Tuning a minibinder against a Flavobacteriaceae ATPase

The surface this binder covers on an ATPase from Flavobacteriaceae is mostly helical. One helix presents an aspartate, a glycine and two aromatic rings. Nearby lie a short helix and loop with more aromatic residues, and a stretch of strand with charged side chains.

The target sequence is: MESTDNSIVIQQIFDKPINIVWEAISNPKQMQQWFFEQIEDFKPEIGFKTSFVVTVEDRIYTHLWELTDVIPQKKIVYNWKYLEHQGNANVIFELFEVENKTKLVLTNLGLESFPNNIPEFTHQSCVDGWNYFIKNSLKNYLSQ

The starting design, a 64-residue minibinder, is: DYVLTAEEIAGLTPHQRRFYDFFMEMRRELEEAEAAGDGERARELREQMKRMLRRFSSYLPERR

Structure prediction before any mutation:
Amino acid sequence: MESTDNSIVIQQIFDKPINIVWEAISNPKQMQQWFFEQIEDFKPEIGFKTSFVVTVEDRIYTHLWELTDVIPQKKIVYNWKYLEHQGNANVIFELFEVENKTKLVLTNLGLESFPNNIPEFTHQSCVDGWNYFIKNSLKNYLSQ
Amino acid sequence: DYVLTAEEIAGLTPHQRRFYDFFMEMRRELEEAEAAGDGERARELREQMKRMLRRFSSYLPERR
């Protein structure tokens, strides 16, 4: 019987230099454009905490973020949990220079800690969300 | 099927429009899979579109 791996790793190359991609993932006014429009505050500093509410149909997801590592222009690590549900995950954004472009690697760990009876917490739903955010939304935002 | 009218599209924010355009691309891929007789791909796309609409329902105007 094969073990189940609930981690997610998604990679995307952007045709922009690292400083541009860094601003897009760390400036709240930019993050509102491609990530969550409900974000009100964000500072890329270790220990920074913020929260915001996303409603999916009649379900409420109060995001509770704490940044546990930040390396300017290289890395942001989130502790990522919800007020309404048990569990927490880690979300890791990493930037690498590839010639004159930027490779972003998104890693999401600890998804198994969330309730397994909620559709939005399934592995496939989380993969769908990250693929949209990184490979479509952020890509299109940066291509403007 | 969640096709918006021209007036509804004009009222979307840039954030909402990015999701709508992505969803319309999936819809076009579904139409292509159906035209090619690729039933497995068509089924996968319908299920993906359903999941995406549910996950991102707040990105679109309410349906009546």
């Amino acid at each position: 019987m094969e073990s189940t791996d609930n981690s997610i790793v998604i990679q995307q190359i952007f045709d922009k230099p690292i400083n541009i991609v860094w601003e897009a993932i760390s400036n709240p006014k930019q993050m509102q454009q491609w990530f969550f429009e409900q974000i009100e505050d964000f500072k890329p500093e270790i220990g920074f905490k913020t929260s915001f509410v996303v409603t999916v149909e009649d379900r409420i997801y109060t995001h509770l973020w704490e940044l546990t590592d930040v390396i300017p222009q290289k890395k942001i690590v989130y502790n990522w949990k919800y007020l309404e549900h048990q569990g927490n995950a880690n979300v890791i954004f990493e930037l690498f220079e590839v010639e004159n472009k930027t490779k972003l690697v998104l890693t999401n760990l600890g998804l198994e800690s969330f309730p397994n009876n909620i559709p939005e917490f399934t592995h496939q739903s989380c993969v769908d969300g990250w693929n949209y955010f990184i490979k479509n939304s952020l890509k299109n935002y940066l291509s403007q | 099927d969640y096709v918006l009218t021209a007036e509804e599209i004009a009222g979307l924010t840039p954030h909402q429009r990015r999701f709508y355009d992505f969803f319309m691309e999936m819809r076009r891929e579904l139409e292509e899979a159906e035209a090619a007789g690729d039933g497995e791909r068509a089924r996968e796309l319908r299920e993906q579109m359903k999941r995406m609409l549910r996950r991102f329902s707040s990105y679109l105007p309410e349906r009546r």

The binder meets this surface with its second and third helices. All structures and outcomes here are computed predictions, and none comes from an assay. Each trial makes one or more substitutions in the parent, meaning the best design so far, and is compared with it.

Phe19, in the binder's second helix, rests against the target's Tyr132 and hydrogen bonds to it through the backbone. Does binding survive F19H intact? No, it is predicted to weaken sharply. The variant has no reliable modelled placement, so its contacts cannot be read. Histidine may be too polar to replace phenylalanine against this tyrosine.

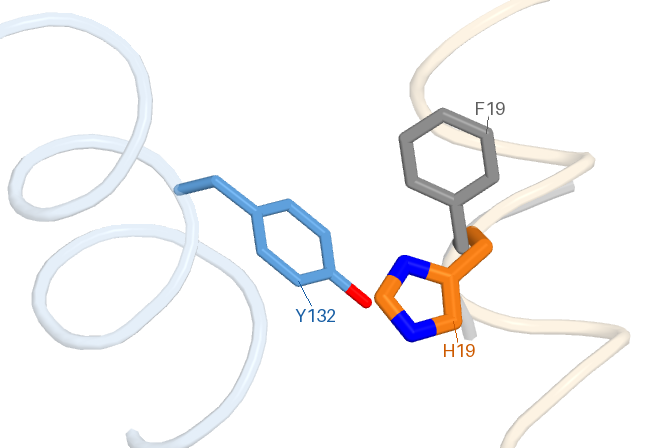
F19H beside the target's Tyr132, with the old side chain in gray, the new one in orange and the target in blue. Only one of the repeated predictions is pictured each time, with dashes for its possible hydrogen bonds; the description keeps to bonds found in a majority of the models.

In the binder's third helix, Arg54 touches the target's Glu57 and Pro119, forms a salt bridge with Glu120 and sits near the like charge of the target's Arg59. Is it true that R54Q would leave binding unaffected? Yes, predicted binding is essentially unaffected. Glutamine only grazes these neighbours, so losing an attraction may be offset by losing a repulsion.

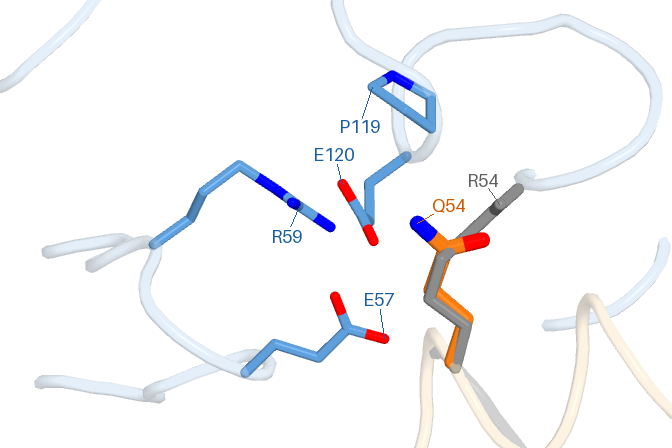
R54Q among the target's Glu57, Arg59, Pro119 and Glu120.

Does R54S, which also gives up the salt bridge to the target's Glu120, reduce binding? No, modelled binding holds. Serine hydrogen bonds to the target's Glu57, and a long side chain appears unnecessary here. With no gain, the parent keeps Arg54.

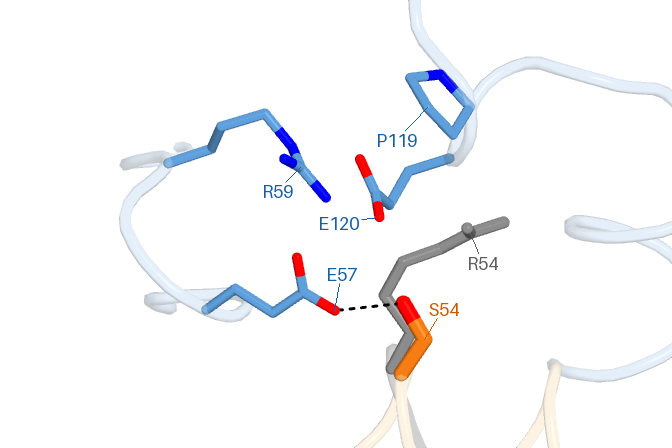
R54S with the target's Glu57, Arg59, Pro119 and Glu120.

One turn earlier, the binder's Arg51 lies against the target's Gln124 and forms a salt bridge with Asp128. Does binding survive R51T intact? No, it weakens in the prediction. Threonine touches the target's Ser125 instead, and the binder's Ser57 loses a hydrogen bond. The likely cost is that a short, neutral side chain cannot pair with the aspartate's charge.

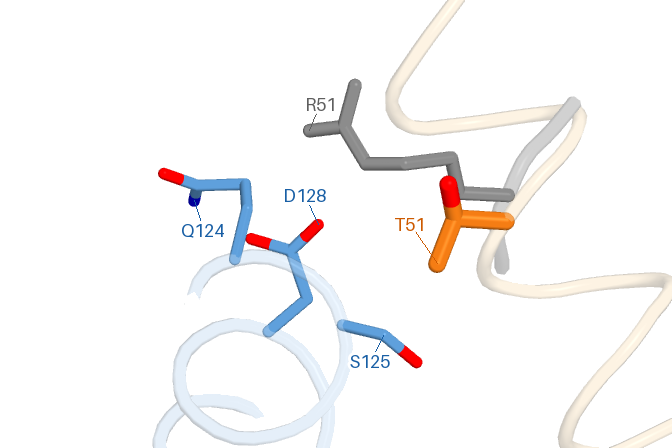
R51T near the target's Gln124, Ser125 and Asp128.

His15, in the binder's second helix, contacts the target's Gln33, Trp34 and Glu37 and hydrogen bonds to the backbone of Phe35. Is it true that H15V would leave binding unaffected? No, predicted binding rises greatly, and this design becomes the parent. Valine gives up the hydrogen bond but keeps the other contacts, while the binder's Pro14 now meets Gln33. A compact, nonpolar side chain may let this end of the helix settle more snugly.

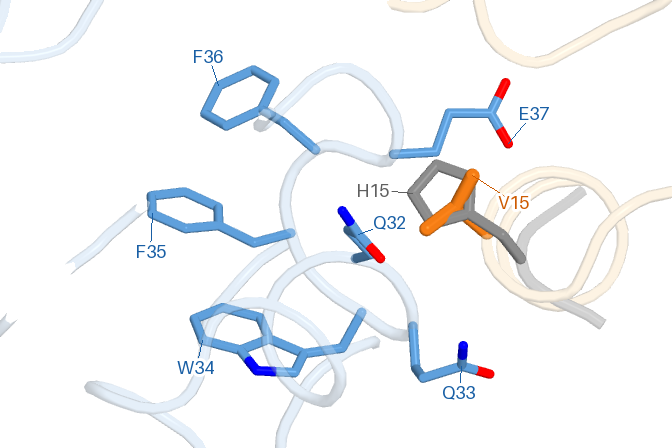
H15V against the target's stretch from Gln32 to Glu37.

The binder's Phe22, in the second helix, touches the target's Tyr132 and Asn136. In the third helix, Arg55 lies over the target's Gly129 and hydrogen bonds to Ser125 and the Glu120 backbone, while the binder's Ser57 bonds to the backbone of the target's Glu57. Does F22Y + R55M + S57G reduce binding? No, it increases predicted binding, and all three substitutions are carried forward.

Tyr22 keeps the same partners, Met55 lies against the target's Glu120, Ser125 and Gly129, and Gly57 only brushes the target's Val56. Methionine may suit the patch that a glycine leaves open on the target helix, but the gain cannot be assigned to any one substitution.

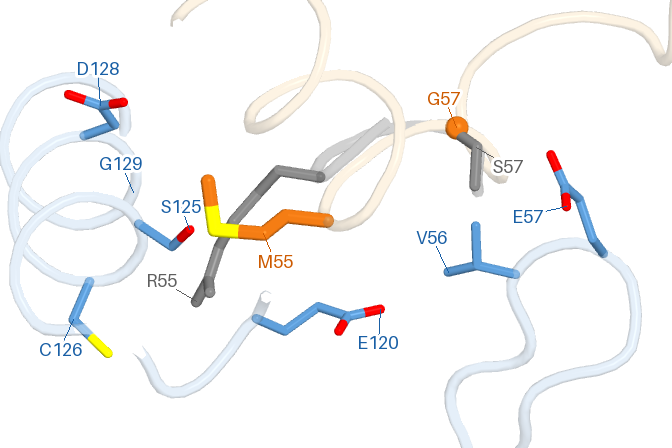
R55M and S57G with target residues including Val56, Glu57, Glu120, Ser125 and Gly129.

Does binding survive F19Y intact, with a hydroxyl added to the binder ring that rests on the target's Tyr132? No, it is predicted to weaken. Tyrosine keeps both the packing and the backbone hydrogen bond, so the contacts do not explain the loss. Together with the histidine result, it suggests that this site disfavours a more polar ring.

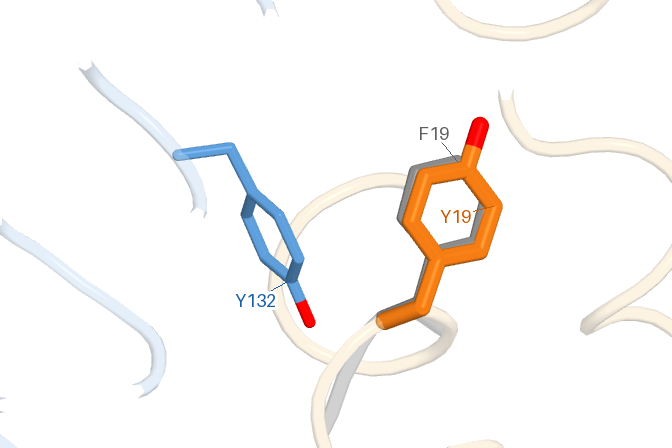
F19Y next to the target's Tyr132.

Gln48, in the binder's third helix, only just reaches the target's Asp128. Is it true that Q48L would leave binding unaffected? Yes, computed binding is about the same, and Gln48 stays. Leucine makes fuller contact with Asp128, but a hydrocarbon probably gains little from lying beside a charged residue.

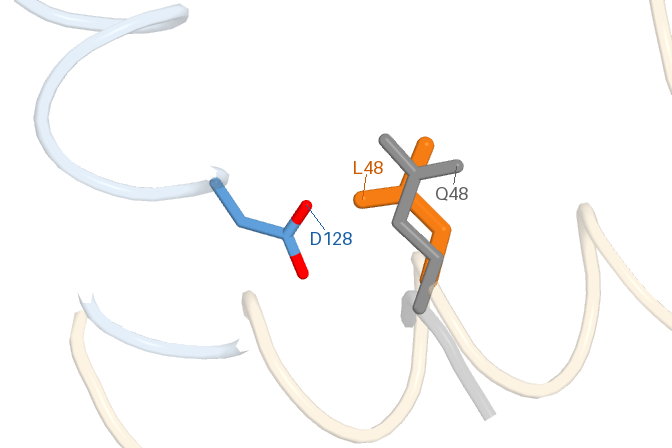
Q48L beside the target's Asp128.

The binder's Phe56, also in the third helix, nestles against the target's Gly129, Tyr132 and Phe133. Does F56W reduce binding? Yes, it reduces predicted binding. Tryptophan keeps only Phe133 of those partners, and the binder's Met55 loses touch with the target's Ser125. The larger ring probably cannot sit where phenylalanine does.

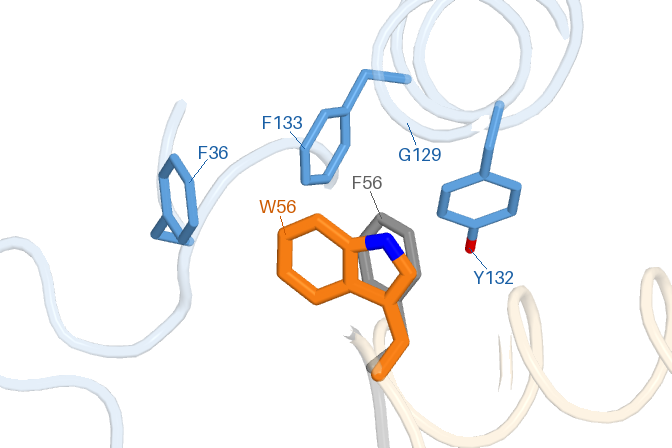
F56W among the target's Phe36, Gly129, Tyr132 and Phe133.

The parent's Arg51 now touches the target's Gln124 and Ser125 while pairing with Asp128. Does binding survive R51V intact? No, modelled binding weakens severely. Valine retains only the Ser125 contact, and the binder's Arg54 also loses its salt bridge to the target's Glu120. As with threonine, the missing reach and positive charge are the likely causes.

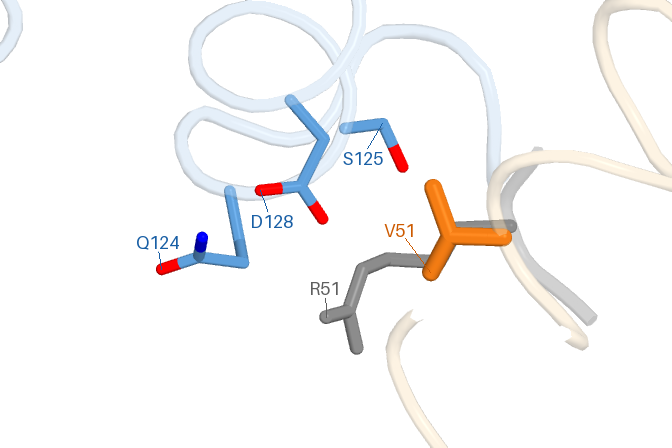
R51V with the target's Gln124, Ser125 and Asp128.

The parent's Arg54 lies against the target's Arg59, Pro119 and Glu120, with a salt bridge to the glutamate and a backbone hydrogen bond to the arginine. Is it true that R54G would leave binding unaffected? Yes, it is essentially unaffected in the prediction, and the parent stands. Only the backbone hydrogen bond remains, which suggests that this side chain adds little overall despite its many contacts.

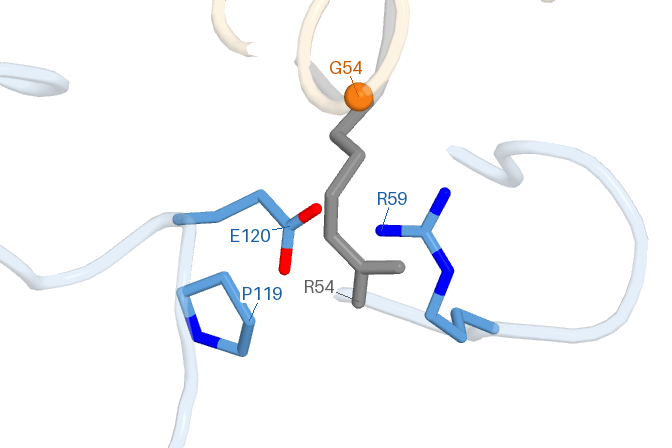
R54G near the target's Arg59, Pro119 and Glu120.

Met52, in the binder's third helix, spans the target's Asp128 and Tyr132. Does M52H reduce binding? Yes, the predicted reduction is large. Histidine keeps only Tyr132, while the binder's Phe19 stops packing against that tyrosine and its Met55 leaves the target's Glu120. A rigid, polar ring seems to disturb a cluster that flexible methionine fits well.

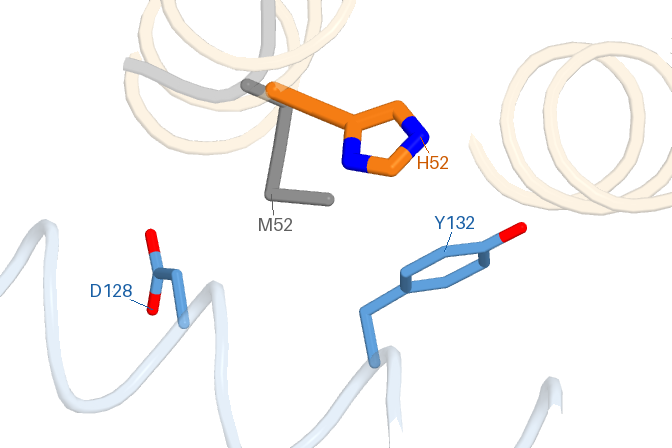
M52H with the target's Asp128 and Tyr132.

In the binder's second helix, Arg18 hydrogen bonds to the backbone of the target's Gln33 and touches Ser137. Does binding survive R18L intact? Yes, predicted binding is intact, though no better, so the parent is unchanged. Leucine moves onto the target's Trp34, and the binder's Pro14 and Val15 regain contact with Gln33 and Trp34 respectively. This packing may make up for the lost hydrogen bond.

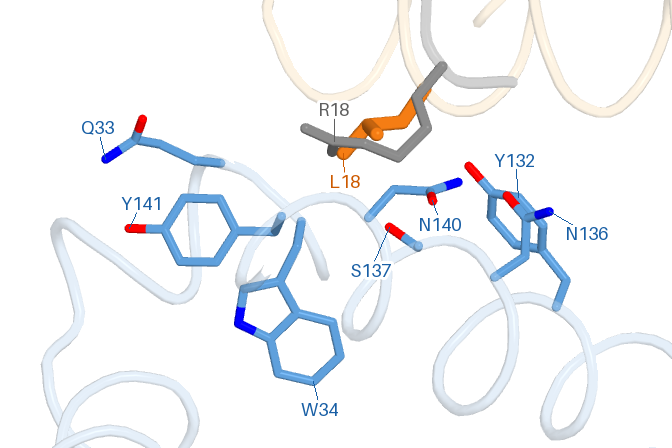
R18L with target residues including Gln33, Trp34, Ser137 and Tyr141.

Is it true that R51H, replacing the binder arginine that pairs with the target's Asp128, would leave binding unaffected? No, binding is expected to drop steeply. Histidine still touches the target's Gln124 and even hydrogen bonds to Asp128. It is shorter and mostly uncharged, however, and its hydrogen bond apparently cannot stand in for the salt bridge.

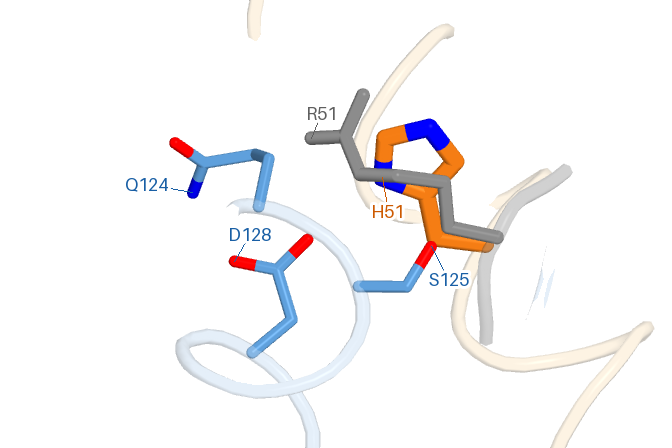
R51H beside the target's Gln124, Ser125 and Asp128.

The parent's Val15 touches the target's Gln33 and Glu37, its Arg54 pairs with the target's Glu120, and its Met55 covers Glu120, Ser125 and Gly129. Does V15H + R54Y + M55R reduce binding? Yes, it reduces computed binding.

His15 keeps only Gln33, and the binder's Thr13 loses a hydrogen bond to Glu37. Tyr54 retains the arginine's packing and backbone bond without the salt bridge, and Arg55 hydrogen bonds to Glu120 and Ser125. Undoing the helpful H15V plausibly contributes, but the three effects cannot be separated.

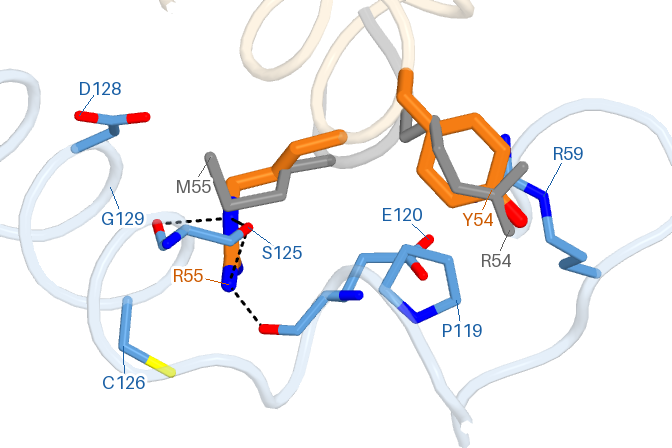
R54Y and M55R with target residues including Arg59, Pro119, Glu120, Ser125 and Gly129.

Does binding survive F56S intact, without the binder ring that meets the target's Gly129, Tyr132 and Phe133? No, it is predicted to weaken greatly. Serine loses all three partners and merely skims the target's Val56. Since tryptophan also falls short, the site appears to favour a nonpolar group about the size of phenylalanine.

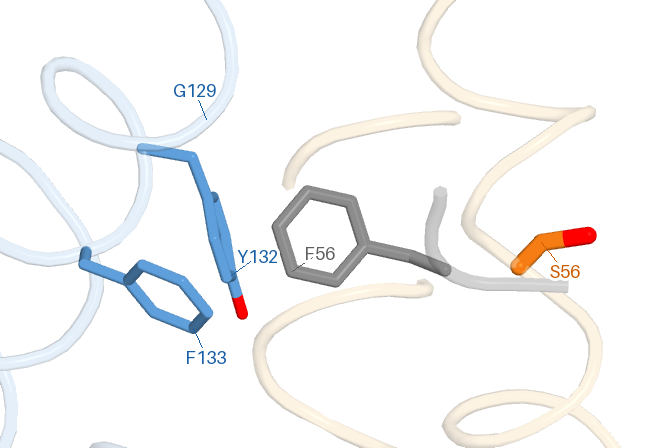
F56S with the target's Gly129, Tyr132 and Phe133.

Tyr59, late in the binder's third helix, makes only glancing contact with the target's Phe35 and Phe36 in this parent. Is it true that Y59R would leave binding unaffected? No, predicted binding rises, and the variant becomes the parent. The new arginine hydrogen bonds to the Phe35 backbone, as tyrosine does in the starting design. The binder's Pro14, Val15 and Ser58 also gain contacts with the target's Gln33, Trp34 and Val56 respectively. A long, flexible hydrogen bond donor may reach that backbone more easily.

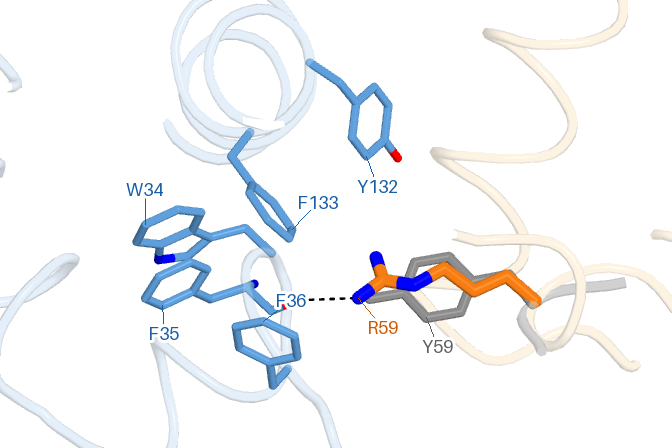
Y59R near the target's Trp34, Phe35, Phe36, Tyr132 and Phe133.

The binder's Arg18 now touches the target's Ser137 and Tyr141 while bonding to the Gln33 backbone. Does R18S reduce binding? No, modelled binding holds, and the parent keeps arginine. Serine hydrogen bonds to the target's Tyr132 and Ser137. As with leucine, new partners seem to compensate for the old ones.

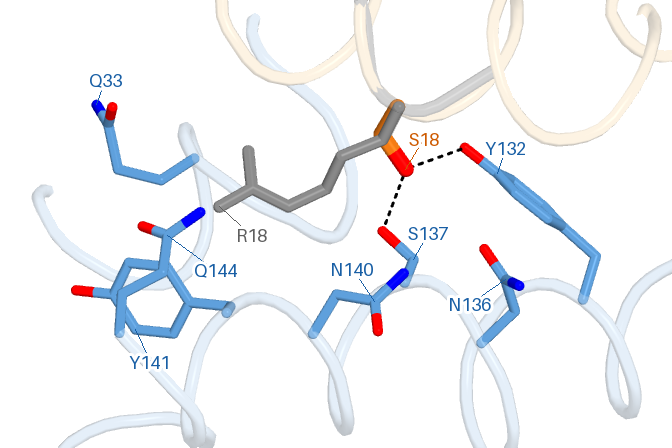
R18S with target residues including Gln33, Tyr132, Ser137 and Tyr141.

The best design overall carries H15V + F22Y + R55M + S57G + Y59R. It is predicted to bind far better than the starting design, and its interface is modelled with confidence.

Its sequence is: DYVLTAEEIAGLTPVQRRFYDYFMEMRRELEEAEAAGDGERARELREQMKRMLRMFGSRLPERR

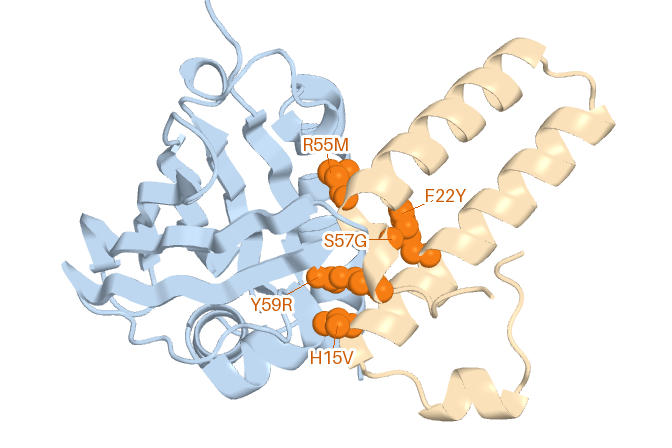
The whole final complex, with the target in pale blue, the binder in pale orange and the side chains that differ from the start as orange spheres.

The predictions favour a binder that covers the target's Gly129, Tyr132 and Phe133 with well-fitted nonpolar side chains: phenylalanine at 19, methionine at 52 and phenylalanine at 56. Beside that cluster, they favour arginine at 51, paired with the target's Asp128. Along the target's stretch from Gln33 to Glu37, they prefer a compact valine at binder position 15 and an arginine at 59 that reaches the backbone. The binder's Tyr22, Met55 and Gly57 are supported only as a set.

Binder positions 18, 48 and 54 tolerate every single substitution tried, so they look like the places with the most freedom. What the predictions advise against is a more polar ring at 19, histidine at 52, a much smaller or a bulkier residue at 56, and a shorter, neutral side chain in place of Arg51.